A binder for this site faced a mixed chemical problem. The target, an ATP-binding protein from the Terrabacteria group, presented a strand beside a helix, with small nonpolar side chains set among aspartates and glutamates. A partner had to cover the nonpolar surface while leaving the nearby carboxylates and backbone groups either paired or open to water.

The target sequence, possibly one domain of the protein, was: MTTEASRMTRGKGPRVVVVGPCASGKTTLVENLKSVGVDARVSGQEHSAIRNLWQRLEPDVLIALDLDLETLRERRYPTWSAGLYDVQHRRLEEAFEAADVTIDTSETPEEDVLEVALAVIAHYRASSE

The starting minibinder, 63 residues long, was: MNLKFNFRLNPAQKEVFREYRKIKKKIRKKGGKLSKKELENLIYSKLIELMIKANEEEKKKKQ

Predicted structure:
Amino acid sequence: MTTEASRMTRGKGPRVVVVGPCASGKTTLVENLKSVGVDARVSGQEHSAIRNLWQRLEPDVLIALDLDLETLRERRYPTWSAGLYDVQHRRLEEAFEAADVTIDTSETPEEDVLEVALAVIAHYRASSE
Amino acid sequence: MNLKFNFRLNPAQKEVFREYRKIKKKIRKKGGKLSKKELENLIYSKLIELMIKANEEEKKKKQ
């Protein structure tokens, strides 16, 4: 996986890594990207005290999904505290600064999130030609 | 080669998707002789242009 995956990034690329807090839609976006042949991975960065864990996946494109606390509570975790929300965002700080795009998913439909991701990937491919 | 593309898509930029959908429809109508891949590349490049323009407008507001 290591040597061949790294070399194949340009030929099959890009390697797309998705980060974001709980309930931000990371898994859904990655599954949708995989369904159209993109090498996409979820990073568990929001659960890690290691601030740059996402780098271990060697992303060519880093996509950050964000959401507000109210939406997080509506989607999955009605009793999620502001403190836990803040902890996850601190864990994500380096990834958010490094992200090629950050998408606020609070009011963005999944279809539009996917289209932005695909546009960014197409843009990367054209620039890497 | 690296395109540094620090775009932040947020709810205030809903107009990006409204304009994008209009442009997408026009491109698909006019591009009947282009391959599927060529159409997709053209459509996505227009979305990127709209996102960059919207992001630049947001930066001006914050300065």

All structures and binding outcomes described here were computational predictions, and none was measured in the laboratory.

In the starting model, the binder's strand and the following loop lay near target Val101, Thr102 and Ile103. Its first helix faced target Glu107, Asp112 and Glu115, and its second rested on the target helix from Glu115 to His123. Each candidate carried one or two substitutions in the binder and was compared with the template, the best design up to that point.

## Positions 41 and 47

The first candidate combined p.Asn41Leu and p.Leu47Phe in the second helix. Binder Asn41 had no steady contact, whereas Leu47 lay against target Glu115, Val116 and Ala119. The pair ranked far lower, and no reliable complex could be modelled. A phenyl ring may have been too bulky between the helices, although the change at position 41 could also have contributed.

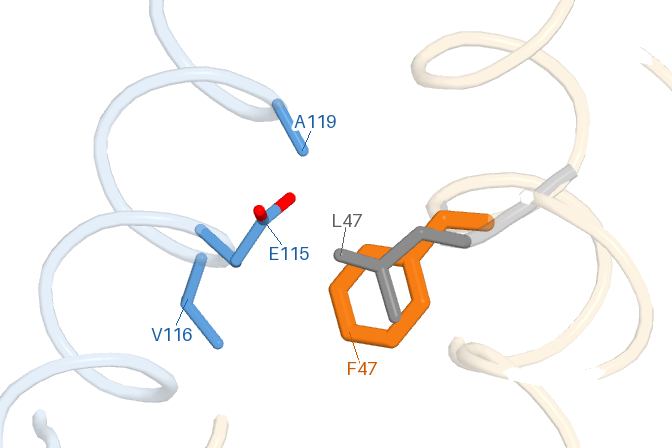
The p.Leu47Phe substitution beside target Glu115, Val116 and Ala119, with the old side chain in gray, the new one in orange and target residues in blue. Throughout, dashed lines are the polar contacts of just the one model drawn; the text goes by what most predictions agree on, which may be fewer bonds.

## Phenylalanine at 51

Binder Met51, further along that helix, packed against target Val116 and was changed by p.Met51Phe. This was predicted to weaken binding severely, leaving the binder without a dependable placement. Both residues are hydrophobic, so shape was the likelier cause: methionine can bend around a neighbour in ways that a rigid ring cannot.

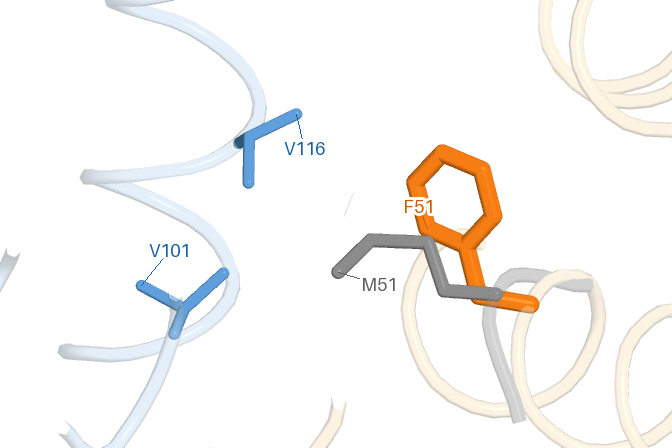
The p.Met51Phe substitution near target Val101 and Val116.

## Positions 7 and 14

Next, p.Phe7Leu and p.Lys14Pro were made together. Binder Phe7 touched target Val101 and shared a backbone hydrogen bond with Thr102, while binder Lys14 formed a salt bridge with target Glu107. The ranking was essentially unchanged, and the template was retained. Leu7 kept the backbone bond, but the Val101 contact and the salt bridge disappeared, and binder Tyr44 gained target Glu115. Neither lost interaction seemed essential.

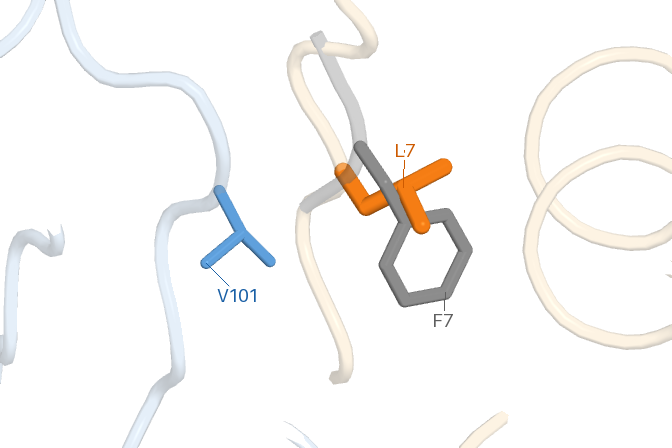
The p.Phe7Leu substitution beside target Val101.

## Positions 5 and 51

The substitutions p.Phe5His and p.Met51Glu altered a strand residue that grazed target Ala99, Asp100 and Val101, and the methionine on target Val116. Predicted binding diminished sharply, and the complex became uncertain. Placing a carboxylate against valine was a plausible penalty, but its effect could not be separated from that of the histidine.

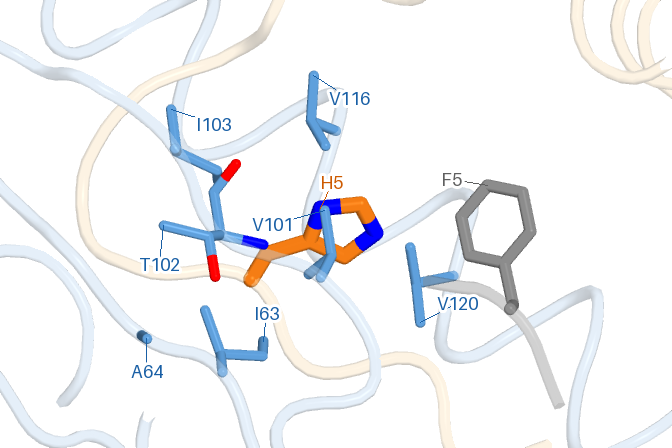
The p.Phe5His substitution, overlaid on the template's pose, with target residues including Val101, Ile103, Val116 and Val120.

## Tyrosine at 17

In the first helix, p.Phe17Tyr added a hydroxyl to a binder ring that rested on target Asp112 and Val116. The candidate ranked far below the template and yielded no trustworthy pose. The space may have been too tight for the extra oxygen, or may have shielded it from water without offering a hydrogen-bond partner.

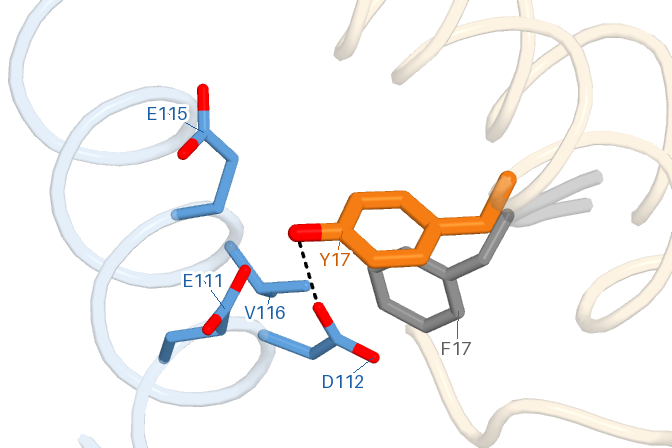
The p.Phe17Tyr substitution among target Glu111, Asp112, Glu115 and Val116.

## Positions 5 and 11

With p.Phe5Tyr and p.Pro11Arg, the changes fell on binder Phe5, loosely associated with target Ala99 to Val101, and on a loop proline with no stable contact. Predicted binding stayed about level, so neither was adopted. Tyr5 only brushed target Asp100 and Val101, and Arg11 found no lasting partner. With so little contact, neither side chain seemed well placed to influence the interface.

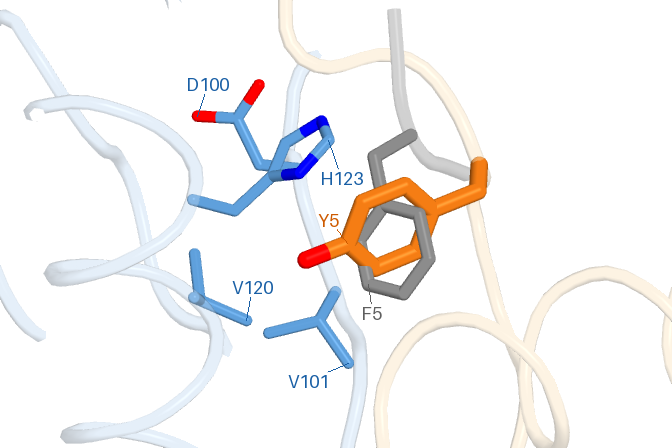
The p.Phe5Tyr substitution near target Asp100, Val101, Val120 and His123.

## Glutamate at 8

The charge of binder Arg8, a loop residue lying on target Thr102, was reversed by p.Arg8Glu. A large loss of binding was predicted, with no well-defined complex. Repulsion was a reasonable explanation, since the new carboxylate would have been close to target Asp104.

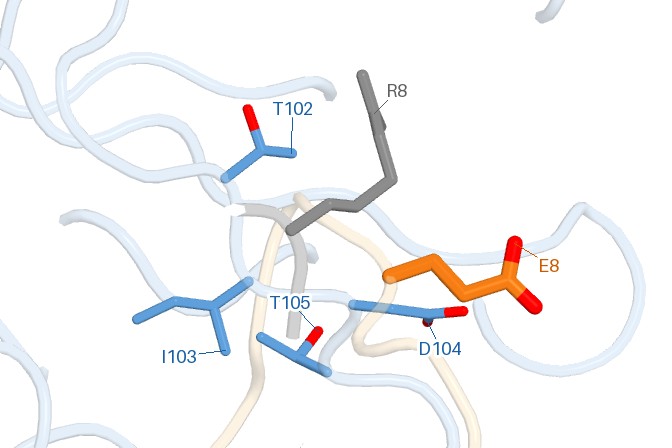
The p.Arg8Glu substitution, overlaid on the template's pose, beside target Thr102, Ile103, Asp104 and Thr105.

## Positions 5 and 17

Two binder rings were replaced through p.Phe5Ile and p.Phe17Met. The first had made only glancing contact with the target's Ala99 to Val101, and the second had covered target Asp112 and Val116. Together the substitutions were predicted to strengthen binding, and this candidate became the template.

Ile5 packed on target Val101 and formed backbone hydrogen bonds with Asp100 and Thr102, while Met17 remained on target Asp112. Binder Met1 also reached target Asp100 and Tyr124, and binder Leu3 reached Val120. A β-branched residue such as isoleucine favors an extended backbone and may have helped the strands pair, but neither substitution could be credited alone.

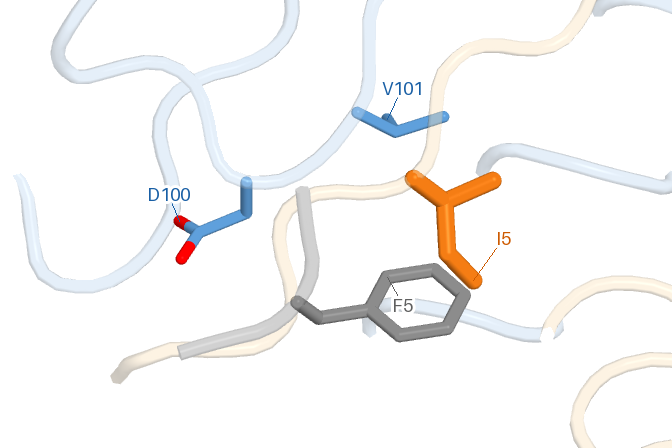
The p.Phe5Ile substitution beside target Asp100 and Val101, with the earlier binder overlaid on the new pose.

## Isoleucine at 9

Binder Leu9, a loop residue now touching target Glu107, was exchanged for its isomer by p.Leu9Ile. The candidate ranked about equally and was not carried forward. Ile9 skimmed target Val101 and Thr102. Binder Met1 and Lys4 lost their contacts with target Asp100, and Leu3 lost Val120, suggesting that the start of the chain could shift at little cost.

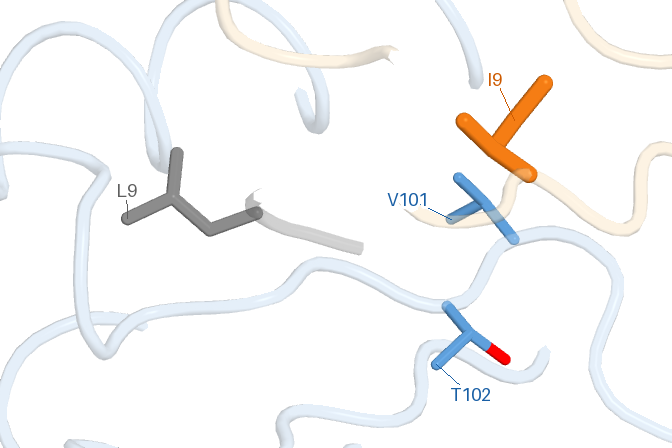
The p.Leu9Ile substitution near target Val101 and Thr102, with the earlier binder overlaid on the new pose.

## Aspartate at 6

The substitution p.Asn6Asp put a negative charge on a binder strand residue that had only marginal contact with target Thr102. It was predicted to boost binding and was taken into the template.

Asp6 was just as peripheral, but its surroundings changed. Binder Arg8 packed on target Asp66 and Thr102, binder Gln13 hydrogen-bonded to the backbone of target Asp104, and Leu9 left target Glu107. The benefit therefore appeared indirect, perhaps arising from a different arrangement of the loop.

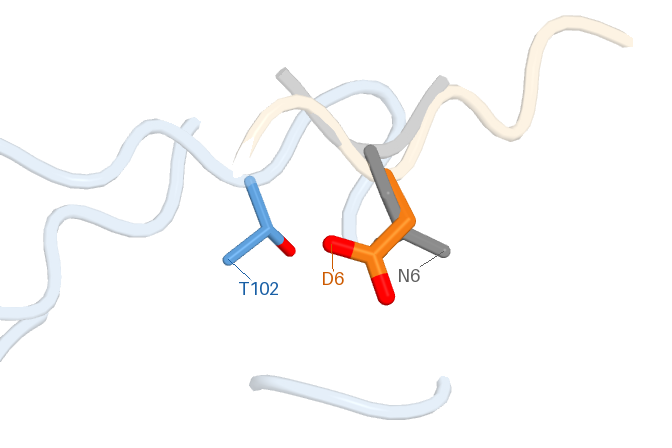
The p.Asn6Asp substitution beside target Thr102.

## Methionine at 3

Binder Leu3, seated in the strand against target Val120 and His123, was lengthened by p.Leu3Met. This candidate ranked lower. Met3 retained both partners, although binder Tyr44 lost target Glu115. The contacts gave no clear explanation, but compact, branched leucine may have fitted more closely.

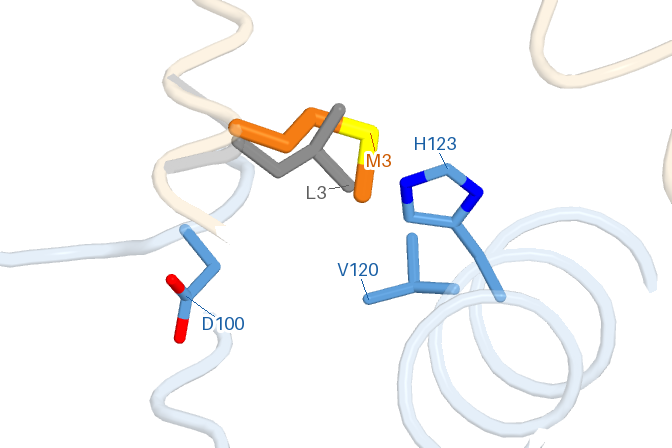
The p.Leu3Met substitution near target Asp100, Val120 and His123.

## Positions 8 and 17

Two side chains were shortened by p.Arg8Asn and p.Met17Ala. In this template, binder Arg8 touched target Asp66, Thr102 and Asp104 and formed a salt bridge with Asp66, while Met17 lay on target Asp112 and Val116. The combination was predicted to weaken binding greatly, and no convincing pose remained. Asparagine lacked arginine's charge and reach, and alanine probably left a gap, so either could have been responsible.

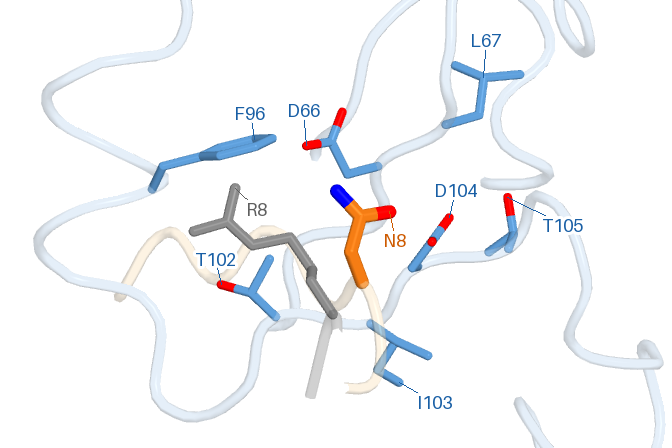
The p.Arg8Asn substitution, overlaid on the template's pose, with target residues including Asp66, Phe96, Thr102 and Asp104.

## Phenylalanine at 3

An aromatic ring was introduced by p.Leu3Phe, where the binder's leucine met target Val120 and His123. Binding was predicted to diminish. Phe3 kept only His123, leaving Val120 to binder Met1, and both Tyr44 and Leu47 of the binder lost target Glu115. As with methionine, hydrophobicity alone seemed insufficient without leucine's shape.

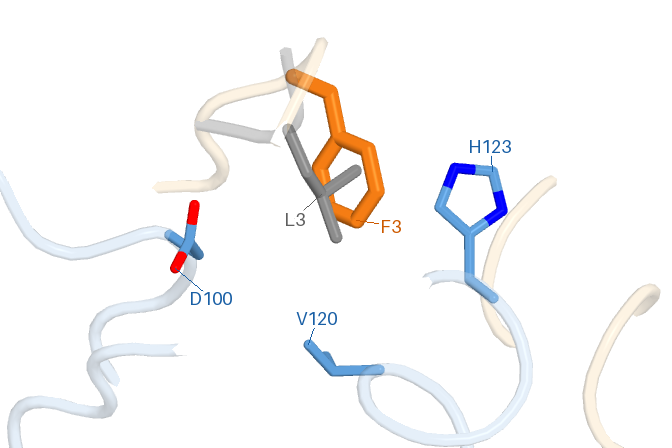
The p.Leu3Phe substitution near target Asp100, Val120 and His123.

## Leucine at 44

In the second helix, p.Tyr44Leu removed a binder ring that spanned target Glu115, Leu118, Ala119 and Ala122. The result ranked below the template. Leu44 reached only Leu118 and Ala119, which suggested that this shallow stretch of the target was better covered by a broad side chain.

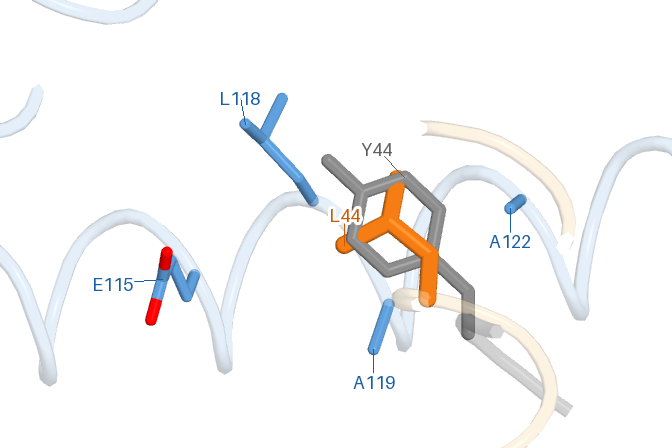
The p.Tyr44Leu substitution against target Glu115, Leu118, Ala119 and Ala122.

## Arginine at 47

With p.Leu47Arg, a positive charge replaced the binder leucine lying on target Glu115, Val116 and Ala119. The calculation pointed to much weaker binding and could not place the binder with confidence. Any attraction to Glu115 was probably outweighed by forcing a large, charged group against valine and alanine.

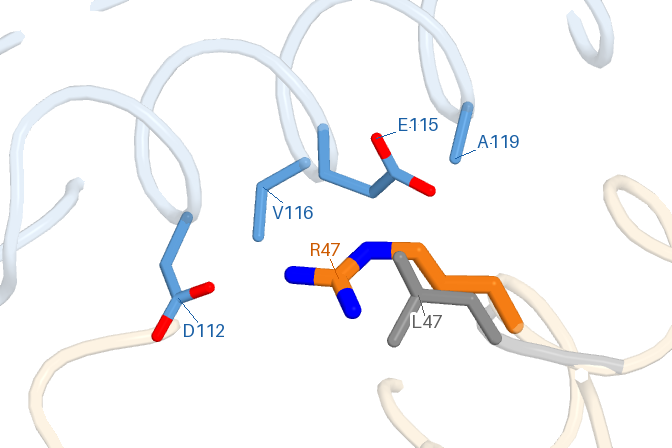
The p.Leu47Arg substitution, overlaid on the template's pose, near target Asp112, Glu115, Val116 and Ala119.

## Lysine at 8

The substitution p.Arg8Lys preserved the charge of the binder residue that paired with target Asp66 and touched Thr102 and Asp104. It was predicted to weaken binding. Lys8 kept Thr102 and Asp104 but lost Asp66, and binder Gln13 no longer bonded to the Asp104 backbone. Charge alone was apparently not enough without arginine's longer reach and flat guanidinium group.

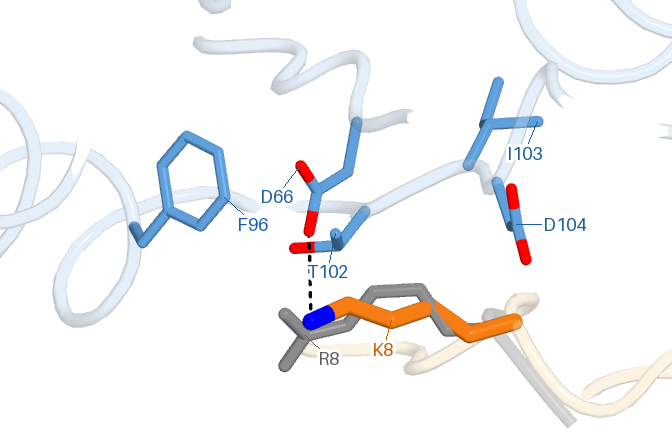
The p.Arg8Lys substitution with target Asp66, Phe96, Thr102, Ile103 and Asp104.

## Positions 5 and 10

Here p.Ile5Phe restored the original ring, alongside p.Asn10Thr in the loop. Binder Ile5 had packed on target Val101 and bonded to the Asp100 and Thr102 backbone, while binder Asn10 lightly touched target Asp104 and Glu107. The candidate ranked lower.

Phe5 kept all of isoleucine's contacts, so the strand pairing did not require isoleucine. Thr10 had no steady partner, binder Leu3 lost target Val120, and binder Arg8 gained target Phe96. The ring may have crowded Leu3, but the threonine could equally have caused the decline.

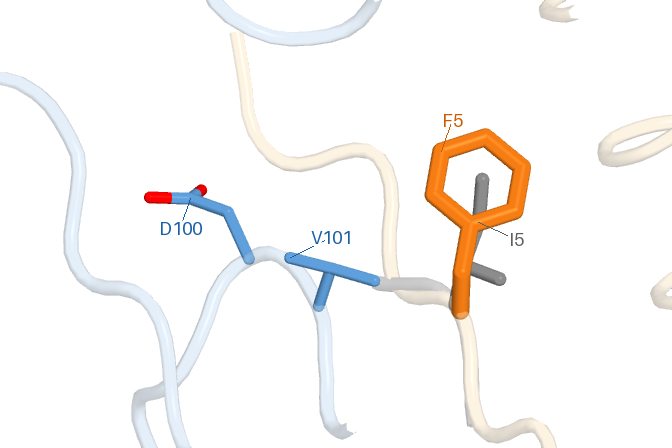
The p.Ile5Phe substitution beside target Asp100 and Val101.

## Tyrosine at 8

Binder Arg8, with its salt bridge to target Asp66 and its packing on Thr102 and Asp104, was made aromatic by p.Arg8Tyr. Predicted binding diminished. Tyr8 touched all three residues but could not form the salt bridge. Binder Gln13 again lost its bond to target Asp104, while Leu9 regained target Glu107. Taken together, the variants suggested that this position benefited from both reach and positive charge.

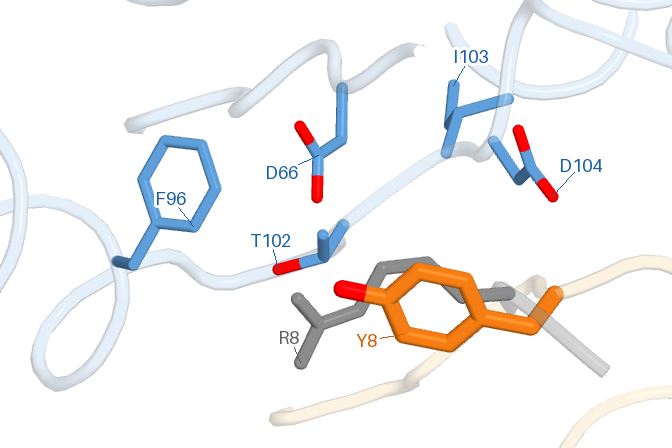
The p.Arg8Tyr substitution with target Asp66, Phe96, Thr102, Ile103 and Asp104.

## Glycine at 9

The side chain of binder Leu9, which had no persistent target contact in this template, was removed by p.Leu9Gly. The candidate ranked higher and replaced the template. Gly9 made no steady contact either, but neighbouring Arg8 gained target Phe96, and binder Tyr44 lost target Glu115. Glycine permits backbone angles unfavorable to leucine or isoleucine and may have let the loop settle, although the contacts did not establish this.

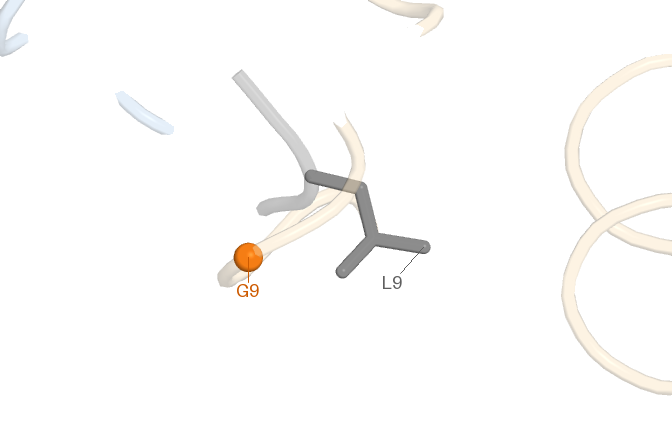
The p.Leu9Gly substitution, with the earlier binder overlaid on the new pose and no target residue near enough to be drawn.

## The resulting design

The best design carried p.Phe5Ile, p.Asn6Asp, p.Leu9Gly and p.Phe17Met. It ranked far higher than the starting binder, and its interface was predicted with confidence.

Its sequence was: MNLKIDFRGNPAQKEVMREYRKIKKKIRKKGGKLSKKELENLIYSKLIELMIKANEEEKKKKQ

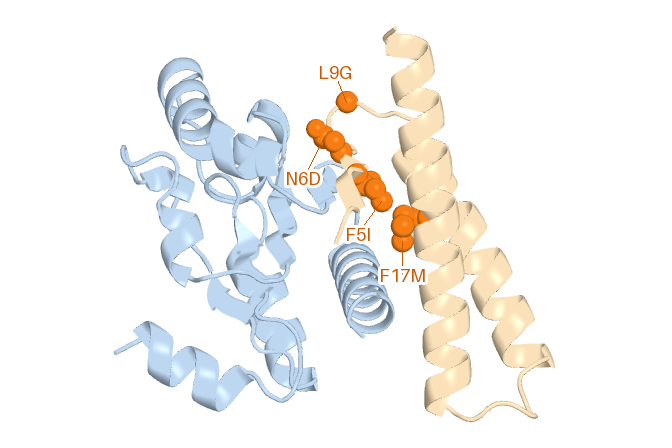
The final complex, with the target in pale blue, the binder in pale orange and the side chains that differ from the start as orange spheres.

## What the predictions favored

On the target helix, the predictions favored nonpolar side chains of closely matched shape. Binder Met17, Leu47 and Met51 gathered around target Val116, Ile48 covered Ala119, Val120 and His123, and Leu3 met Val120 and His123. The broad ring of binder Tyr44 spanned target Leu118, Ala119 and Ala122.

Along the target strand, the preferred arrangement used backbone hydrogen bonds from binder Ile5 and Phe7, with Ile5 packing on target Val101. Arginine was the best residue tried at binder position 8, lying on target Asp66, Phe96 and Thr102 in the final model. Aspartate at 6 and glycine at 9 were favored despite making little or no contact themselves.

The acidic border was met by the binder's first helix. Gln13 hydrogen-bonded to target Asp104 and Thr108, Arg21 paired with Asp112, and Tyr20 and Lys24 engaged Glu115, although none of these was varied. Binder Lys14 paired with target Glu107 but seemed dispensable.

The predictions argued most strongly against tyrosine at binder position 17, phenylalanine at 51, arginine at 47 and glutamate at 8. Replacing Leu3 with methionine or phenylalanine, Arg8 with lysine or tyrosine, or Tyr44 with leucine carried smaller penalties. Overall, they favored a snug nonpolar centre, with positive charges kept at the rim where they could reach the target's carboxylates.